# Substitutions in a minibinder against a Bacillus DUF1292 domain-containing protein

The starting design is a helical minibinder of 90 residues with no reliably predicted position on its target, a DUF1292 domain-containing protein from Bacillus. None of these binders was made or assayed; all structures and binding effects are computed.

Target sequence: MKFYEVNEPYYALIKAKNDENAMTIYTDVVADDDGGLSEEITEVTEAYATIIYSRVNGEDNNVIPVKEVLEHLTNEEEMVLVIDGSLL

Starting design: SSRRARRLMYKALKALRKSLASGDMQAFLDAVVEMVRGESDEIVDSAFSLFRKALESRRDEIIRALGSDEGVRRLIEETKRRMYEGARLQ

Folding the sequences together gives this model.
Amino acid sequence: MKFYEVNEPYYALIKAKNDENAMTIYTDVVADDDGGLSEEITEVTEAYATIIYSRVNGEDNNVIPVKEVLEHLTNEEEMVLVIDGSLL
Amino acid sequence: SSRRARRLMYKALKALRKSLASGDMQAFLDAVVEMVRGESDEIVDSAFSLFRKALESRRDEIIRALGSDEGVRRLIEETKRRMYEGARLQ
Repeated sequence: MKFYEVNEPYYALIKAKNDENAMTIYTDVVADDDGGLSEEITEVTEAYATIIYSRVNGEDNNVIPVKEVLEHLTNEEEMVLVIDGSLL
Repeated sequence: SSRRARRLMYKALKALRKSLASGDMQAFLDAVVEMVRGESDEIVDSAFSLFRKALESRRDEIIRALGSDEGVRRLIEETKRRMYEGARLQ
């Protein structure tokens, strides 16, 4: 499982098997591809993704519990970990 | 199950943003029906709860887009109805 970051036009941190899947997830739940998505999507390390995700507030404006962060980062499901706050 | 519901909530929010920009709110409701097609009641309950919470946290912005607080209330009610209708479709 790999981790991908998109900074523009809207921020997202995505766990996916490959960059094609990550782009599909982005366009499915974040925003349409404006023609630049393939150039904006960047693979990041698990360590980088863990640090970013662990700093995100979960439900109730509390940080996400450590065990939940670890479960989400290590499970077999592709998912959006972080989505641009302006889209929420 | 929580992750599936959250993904549906994000898809619904994306569809809503597109419909608000275009002015075509029926497109949003049609998209909601399709995205929950065949989902369990548990998933739909969770997805709707997450969607409602997201709208409530941004209620003033949505009121400005829809023109009234009643418009937001009706959007929430109709979204719920359509999610359960969609979930029952084969």

Each mutant is built on the running best and compared with it.

## Arg3 to Ala and Arg17 to Asp

Changing Arg3 to Ala and Arg17 to Asp, both in binder helix 1, weakens the modelled interaction. The pair reduces positive charge, but neither design docks reliably, so contacts offer no explanation.

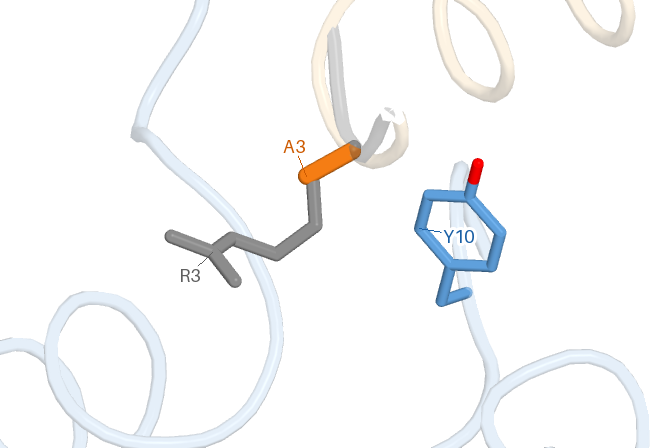
Arg3 to Ala near target Tyr10, with the old binder overlaid on the new pose (old side chain gray, new orange, target blue). Throughout, dashed lines are the polar contacts of just the one model drawn; the text goes by what most predictions agree on, which may be fewer bonds.

## Lys14 to His

The modelled interaction also gets weaker when Lys14 in helix 1 becomes His. Histidine is shorter and mostly uncharged, but with both poses uncertain, the cause is unclear.

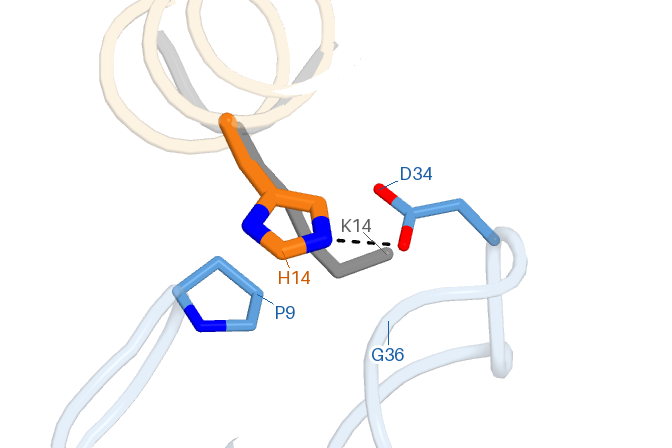
Lys14 to His near target Pro9, Asp34 and Gly36, with the old binder overlaid on the new pose.

## Arg17 to Val

Arg17 to Val gives a weaker modelled interaction, and the start remains the running best. A short, branched hydrophobe replaces a long cation, again without a dependable pose to interpret.

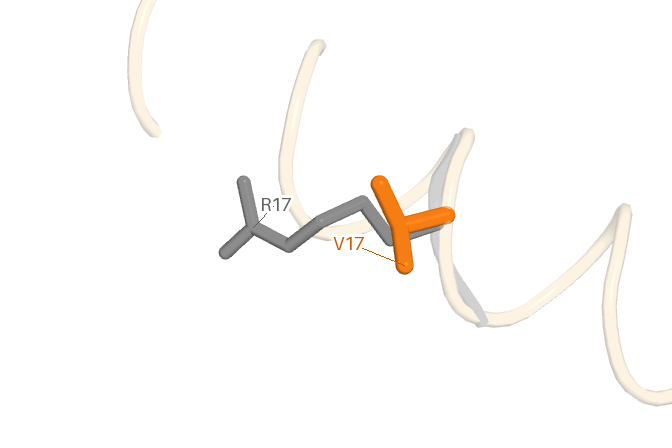
Arg17 to Val, with the old binder overlaid on the new pose.

## Ser57 to Arg and Ala65 to Val

Together, Ser57 to Arg and Ala65 to Val in helix 3 strengthen the modelled interaction, and both are carried forward. The binder now has a defined pose, in which Arg57 grazes the target's C-terminal Leu88 and Val65 makes no lasting contact. These sparse contacts do not explain the gain, and neither substitution can be credited alone.

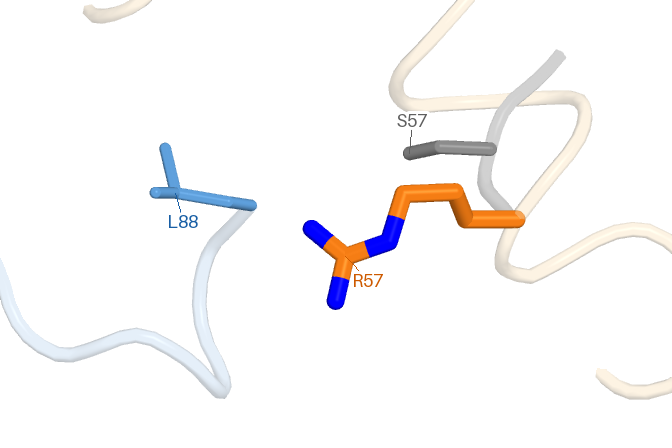
Ser57 to Arg beside target Leu88.

## Arg3 to Pro

With Arg3 to Pro, the modelled interaction gets much stronger, and this mutant becomes the running best. Arg3 forms salt bridges with target Glu71 and Glu77 and rests against His72 and Met79; proline keeps only the packing. Elsewhere, binder Ser1 gains a hydrogen bond to target Glu59, and binder Arg6 gains bonds to target Tyr53 and the Leu81 backbone. Proline is well tolerated at the start of a helix, and its rigidity may help position these neighbours.

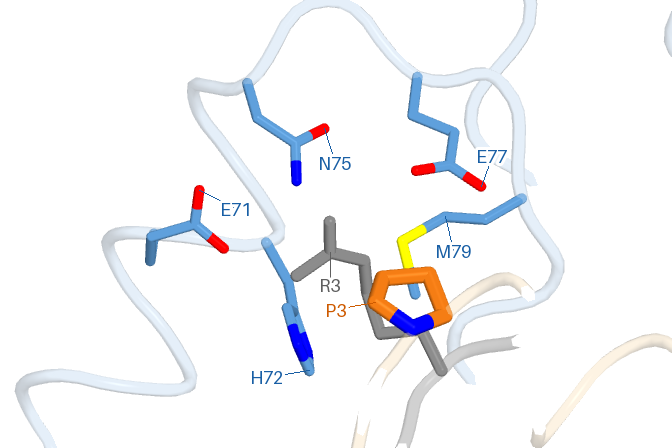
Arg3 to Pro among target Glu71, His72, Asn75, Glu77 and Met79.

## Ala54 to Val

Ala54 to Val in helix 3 weakens the modelled interaction. Alanine lightly brushes target Leu88, whereas valine has no persistent target contact. So small a change explains little, though valine's lower helix propensity may contribute.

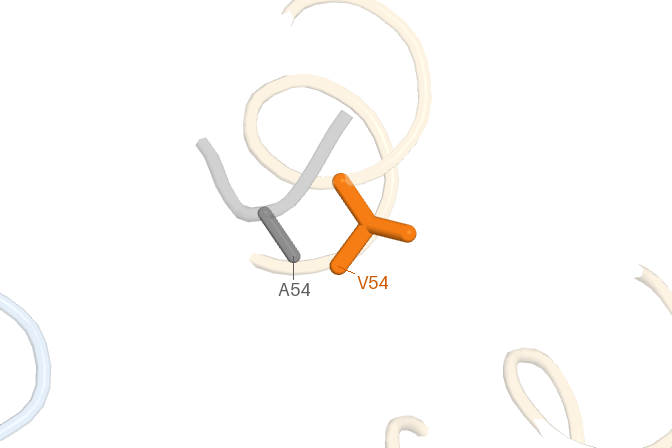
Ala54 to Val, with no target residue near enough to draw.

## Ser1 to Met and Tyr10 to Trp

Combining Ser1 to Met at the N-terminus with Tyr10 to Trp in helix 1 makes the modelled interaction much weaker. Methionine loses the hydrogen bond to target Glu59, while tryptophan covers the same hydrophobic target patch as tyrosine: Val29, Val80, Ile83 and Leu88. Binder Arg6 loses its bond to the target's Leu81 backbone, although binder Lys53 gains a salt bridge with Glu59. The missing serine hydroxyl, the larger ring or both could be responsible.

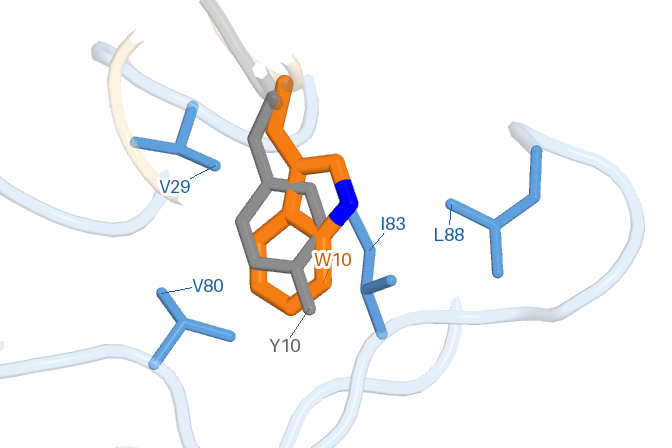
Tyr10 to Trp against target Val29, Val80, Ile83 and Leu88.

## Arg6 to Ile and Arg58 to Phe

A much weaker modelled interaction follows from Arg6 to Ile in helix 1 with Arg58 to Phe in helix 3. In the running best, Arg6 hydrogen-bonds to target Tyr53 and the Val80 and Leu81 backbone, while Arg58 lies against target Leu88 and bonds to its backbone. Neither new side chain can donate a hydrogen bond, which may be why the mutant has no reliable pose.

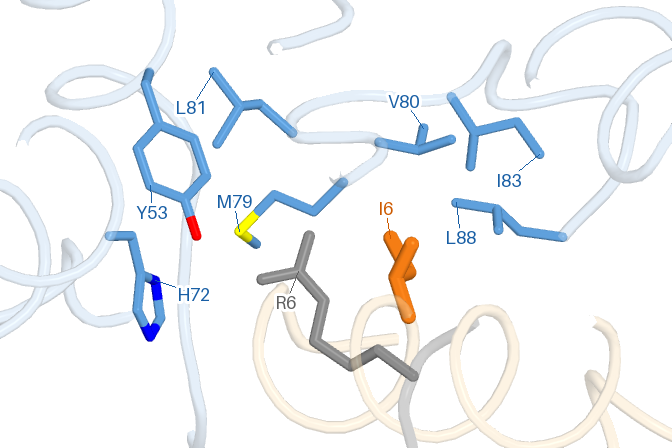
Arg6 to Ile with target Tyr53, His72, Met79, Val80, Leu81, Ile83 and Leu88.

## Arg58 to Leu

On its own, Arg58 to Leu greatly weakens the modelled interaction. Leucine still touches target Leu88 but cannot bond to its backbone, and binder Arg17 loses its bond to the target's Val30 backbone. Hydrophobic contact alone appears insufficient here; the target's chain end probably suits a positively charged donor.

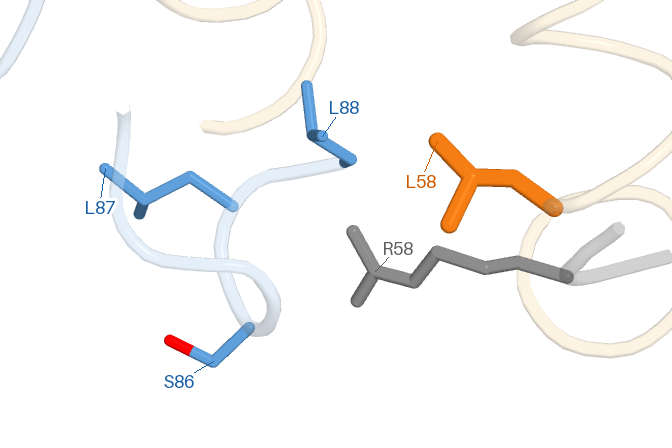
Arg58 to Leu beside target Ser86, Leu87 and Leu88.

## Tyr10 to Ser and Leu13 to Phe

The mutant carrying Tyr10 to Ser and Leu13 to Phe in helix 1 has a much weaker modelled interaction. Beforehand, Tyr10 covers the hydrophobic patch and Leu13 meets target Leu88; afterwards, the binder cannot be placed with confidence. Serine may leave the patch uncovered, or phenylalanine may crowd its edge, but the effects cannot be separated.

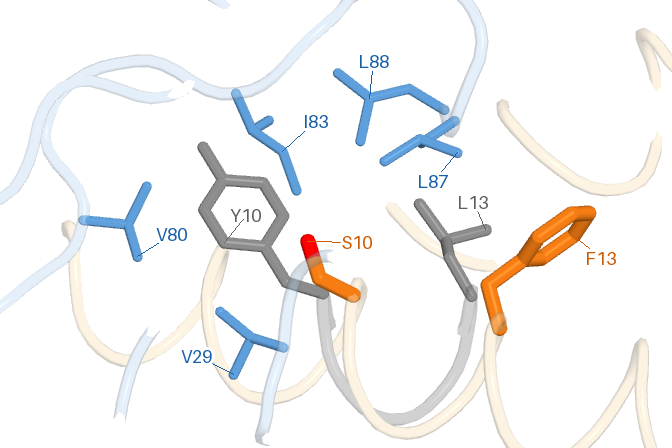
Tyr10 to Ser and Leu13 to Phe with target Val29, Val80, Ile83, Leu87 and Leu88.

## Arg6 to Met

Changing Arg6 to Met leaves the modelled interaction much weaker. The hydrogen bonds to target Tyr53, Val80 and Leu81 disappear, and methionine finds no stable contact. Binder Ser1 and Leu50 also lose contacts with target Glu59, and binder Arg7 its packing against target Val29. As with the isoleucine mutant, a nonpolar side chain seems poorly suited to this site.

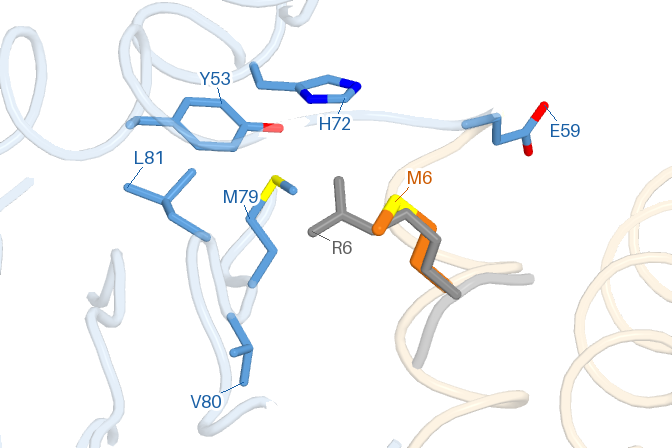
Arg6 to Met with target Tyr53, Glu59, His72, Met79, Val80 and Leu81.

## Tyr10 to Phe

The modelled interaction gets weaker with Tyr10 to Phe. The ring still covers the same patch, but binder Arg6 loses its bond to target Tyr53. The removed hydroxyl has no identified hydrogen-bond partner, so the preference for tyrosine is not fully explained.

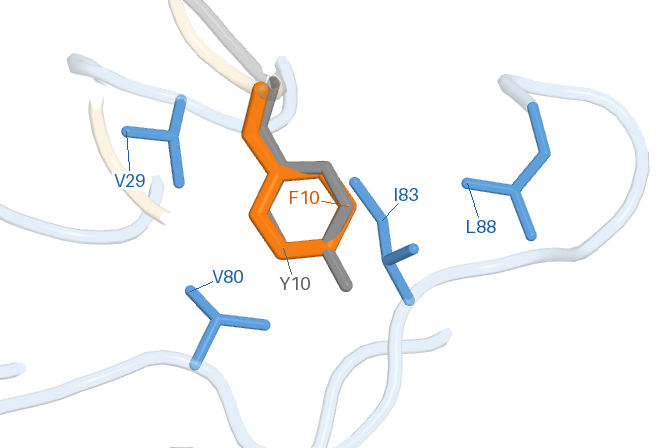
Tyr10 to Phe against target Val29, Val80, Ile83 and Leu88.

## Arg4 to Tyr

Arg4 to Tyr in helix 1 leaves the modelled interaction about the same and is not kept. Either side chain only skims target Glu77, suggesting a peripheral position. Binder Arg6 loses its bonds to target Tyr53, Val80 and Leu81 without evident cost, so those bonds alone may not explain its importance.

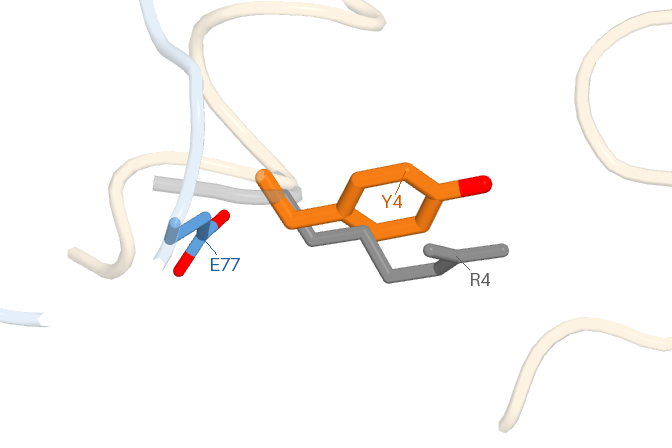
Arg4 to Tyr near target Glu77.

## Arg17 to Phe

After Arg17 to Phe, the modelled interaction is much weaker. Arginine hydrogen-bonds to the backbones of target Val30 and Leu87 and leans on Leu87, whereas the mutant has no dependable pose. A long donor probably serves to bridge these two target segments, which phenylalanine cannot do.

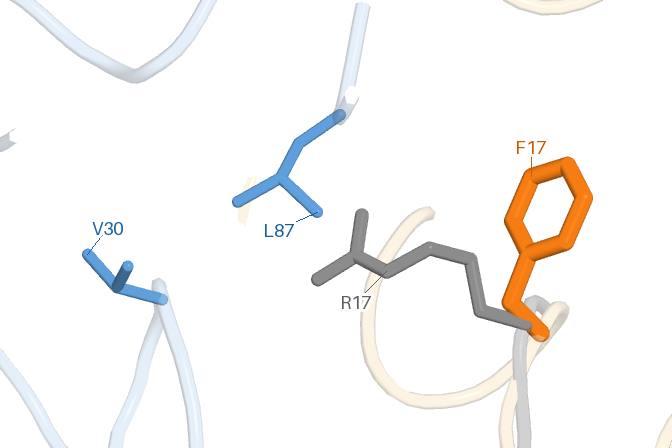
Arg17 to Phe with target Val30 and Leu87.

## Lys11 to Gln

The modelled interaction is essentially unchanged by Lys11 to Gln in helix 1, so lysine stays. Glutamine keeps the contact with target Val29 but gives up the packing and salt bridge with Asp28, and binder Arg6 loses its bond to target Leu81. The salt bridge appears dispensable.

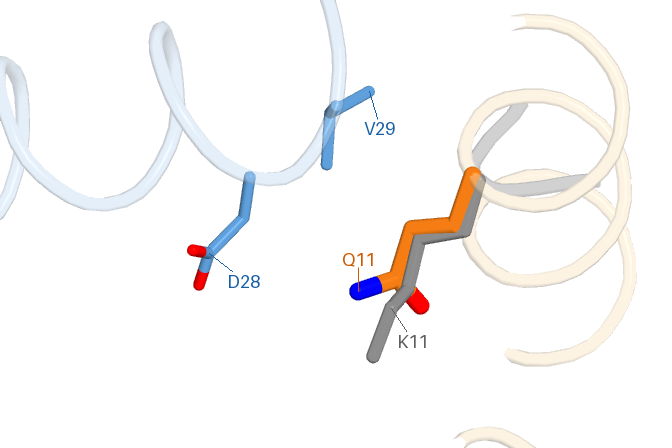
Lys11 to Gln beside target Asp28 and Val29.

## Arg7 to Gln

Arg7 to Gln in helix 1 strengthens the modelled interaction and is carried forward. Arginine pairs with target Asp28 and rests on Val29; glutamine instead lies against target Met79 and Val80 and hydrogen-bonds to the Val80 backbone. Binder Arg6 loses its bonds to the target backbone, and binder Lys11 its salt bridge. The shorter, neutral amide may fit well enough to outweigh these losses.

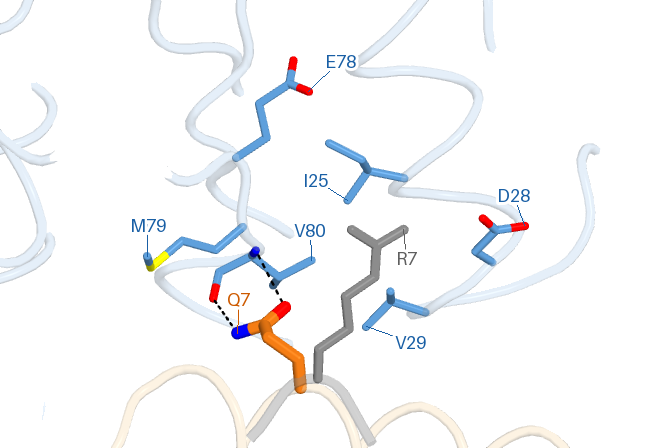
Arg7 to Gln among target Ile25, Asp28, Val29, Glu78, Met79 and Val80.

## Leu13 to Ala and Met35 to Ile

Pairing Leu13 to Ala in helix 1 with Met35 to Ile in helix 2 gives a stronger modelled interaction, and both are kept. Leucine sits against target Leu88, while alanine only grazes Leu87 and Leu88. Position 35 has no sustained target contact in either form. Binder Lys14 loses its packing with target Asp28 and Val29, and binder Lys18 its salt bridge with target Asp32. The contacts do not explain the gain, which might reflect less crowding or altered packing within the binder.

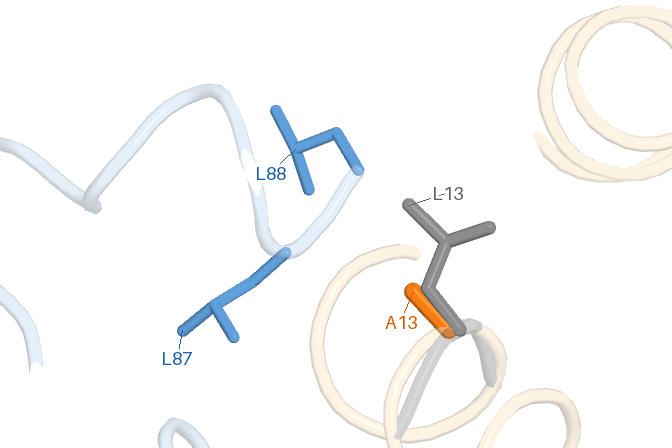
Leu13 to Ala beside target Leu87 and Leu88.

## The resulting design

The overall best carries Arg3 to Pro, Arg7 to Gln, Leu13 to Ala, Met35 to Ile, Ser57 to Arg and Ala65 to Val. Its modelled interaction is much stronger than that of the start, and its interface is confidently predicted.

Final design: SSPRARQLMYKAAKALRKSLASGDMQAFLDAVVEIVRGESDEIVDSAFSLFRKALERRRDEIIRVLGSDEGVRRLIEETKRRMYEGARLQ

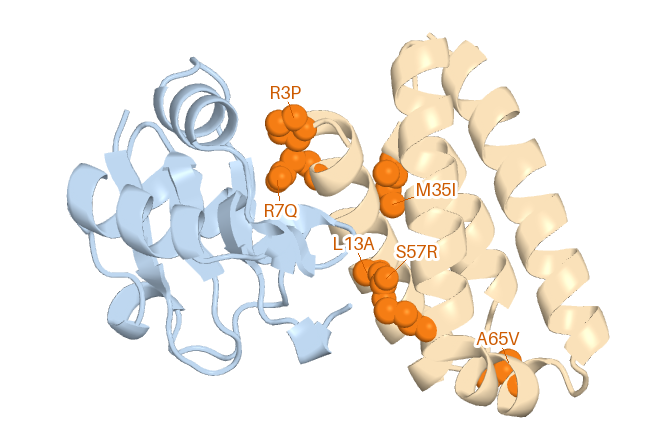
The final complex, with the target pale blue, the binder pale orange and side chains that differ from the start as orange spheres.

## What the target wants from a binder

The predictions favor a hydrophobic centre surrounded by hydrogen bonds, many to the target's backbone. Binder Tyr10 covers target Val29, Val80, Ile83 and Leu88, with binder Met9 and Lys11 packing alongside. Toward the binder's N-terminus, they favor a rigid Pro3 against target His72 and Met79 and a neutral Gln7 at the target's Val80 backbone, with Ser1 and Arg6 bonding to target Glu59 and Tyr53, respectively.

Long, positively charged donors carry the rest. Binder Lys14 reaches the target's Thr27 backbone and Asp32, and binder Arg17 bridges the backbones of target Val30 and Leu87. In the final pose, binder Arg57 bonds to the target backbone at Leu88, and Arg58 does so at Ser86 and Leu87.

The predictions disfavor nonpolar replacements for binder Arg6, Arg17 and Arg58, and every mutant lacking Tyr10 fares worse, though only phenylalanine is tried alone. They give little reason to preserve the salt bridges at binder positions 3, 7 and 11, where an uncharged side chain can do as well or better.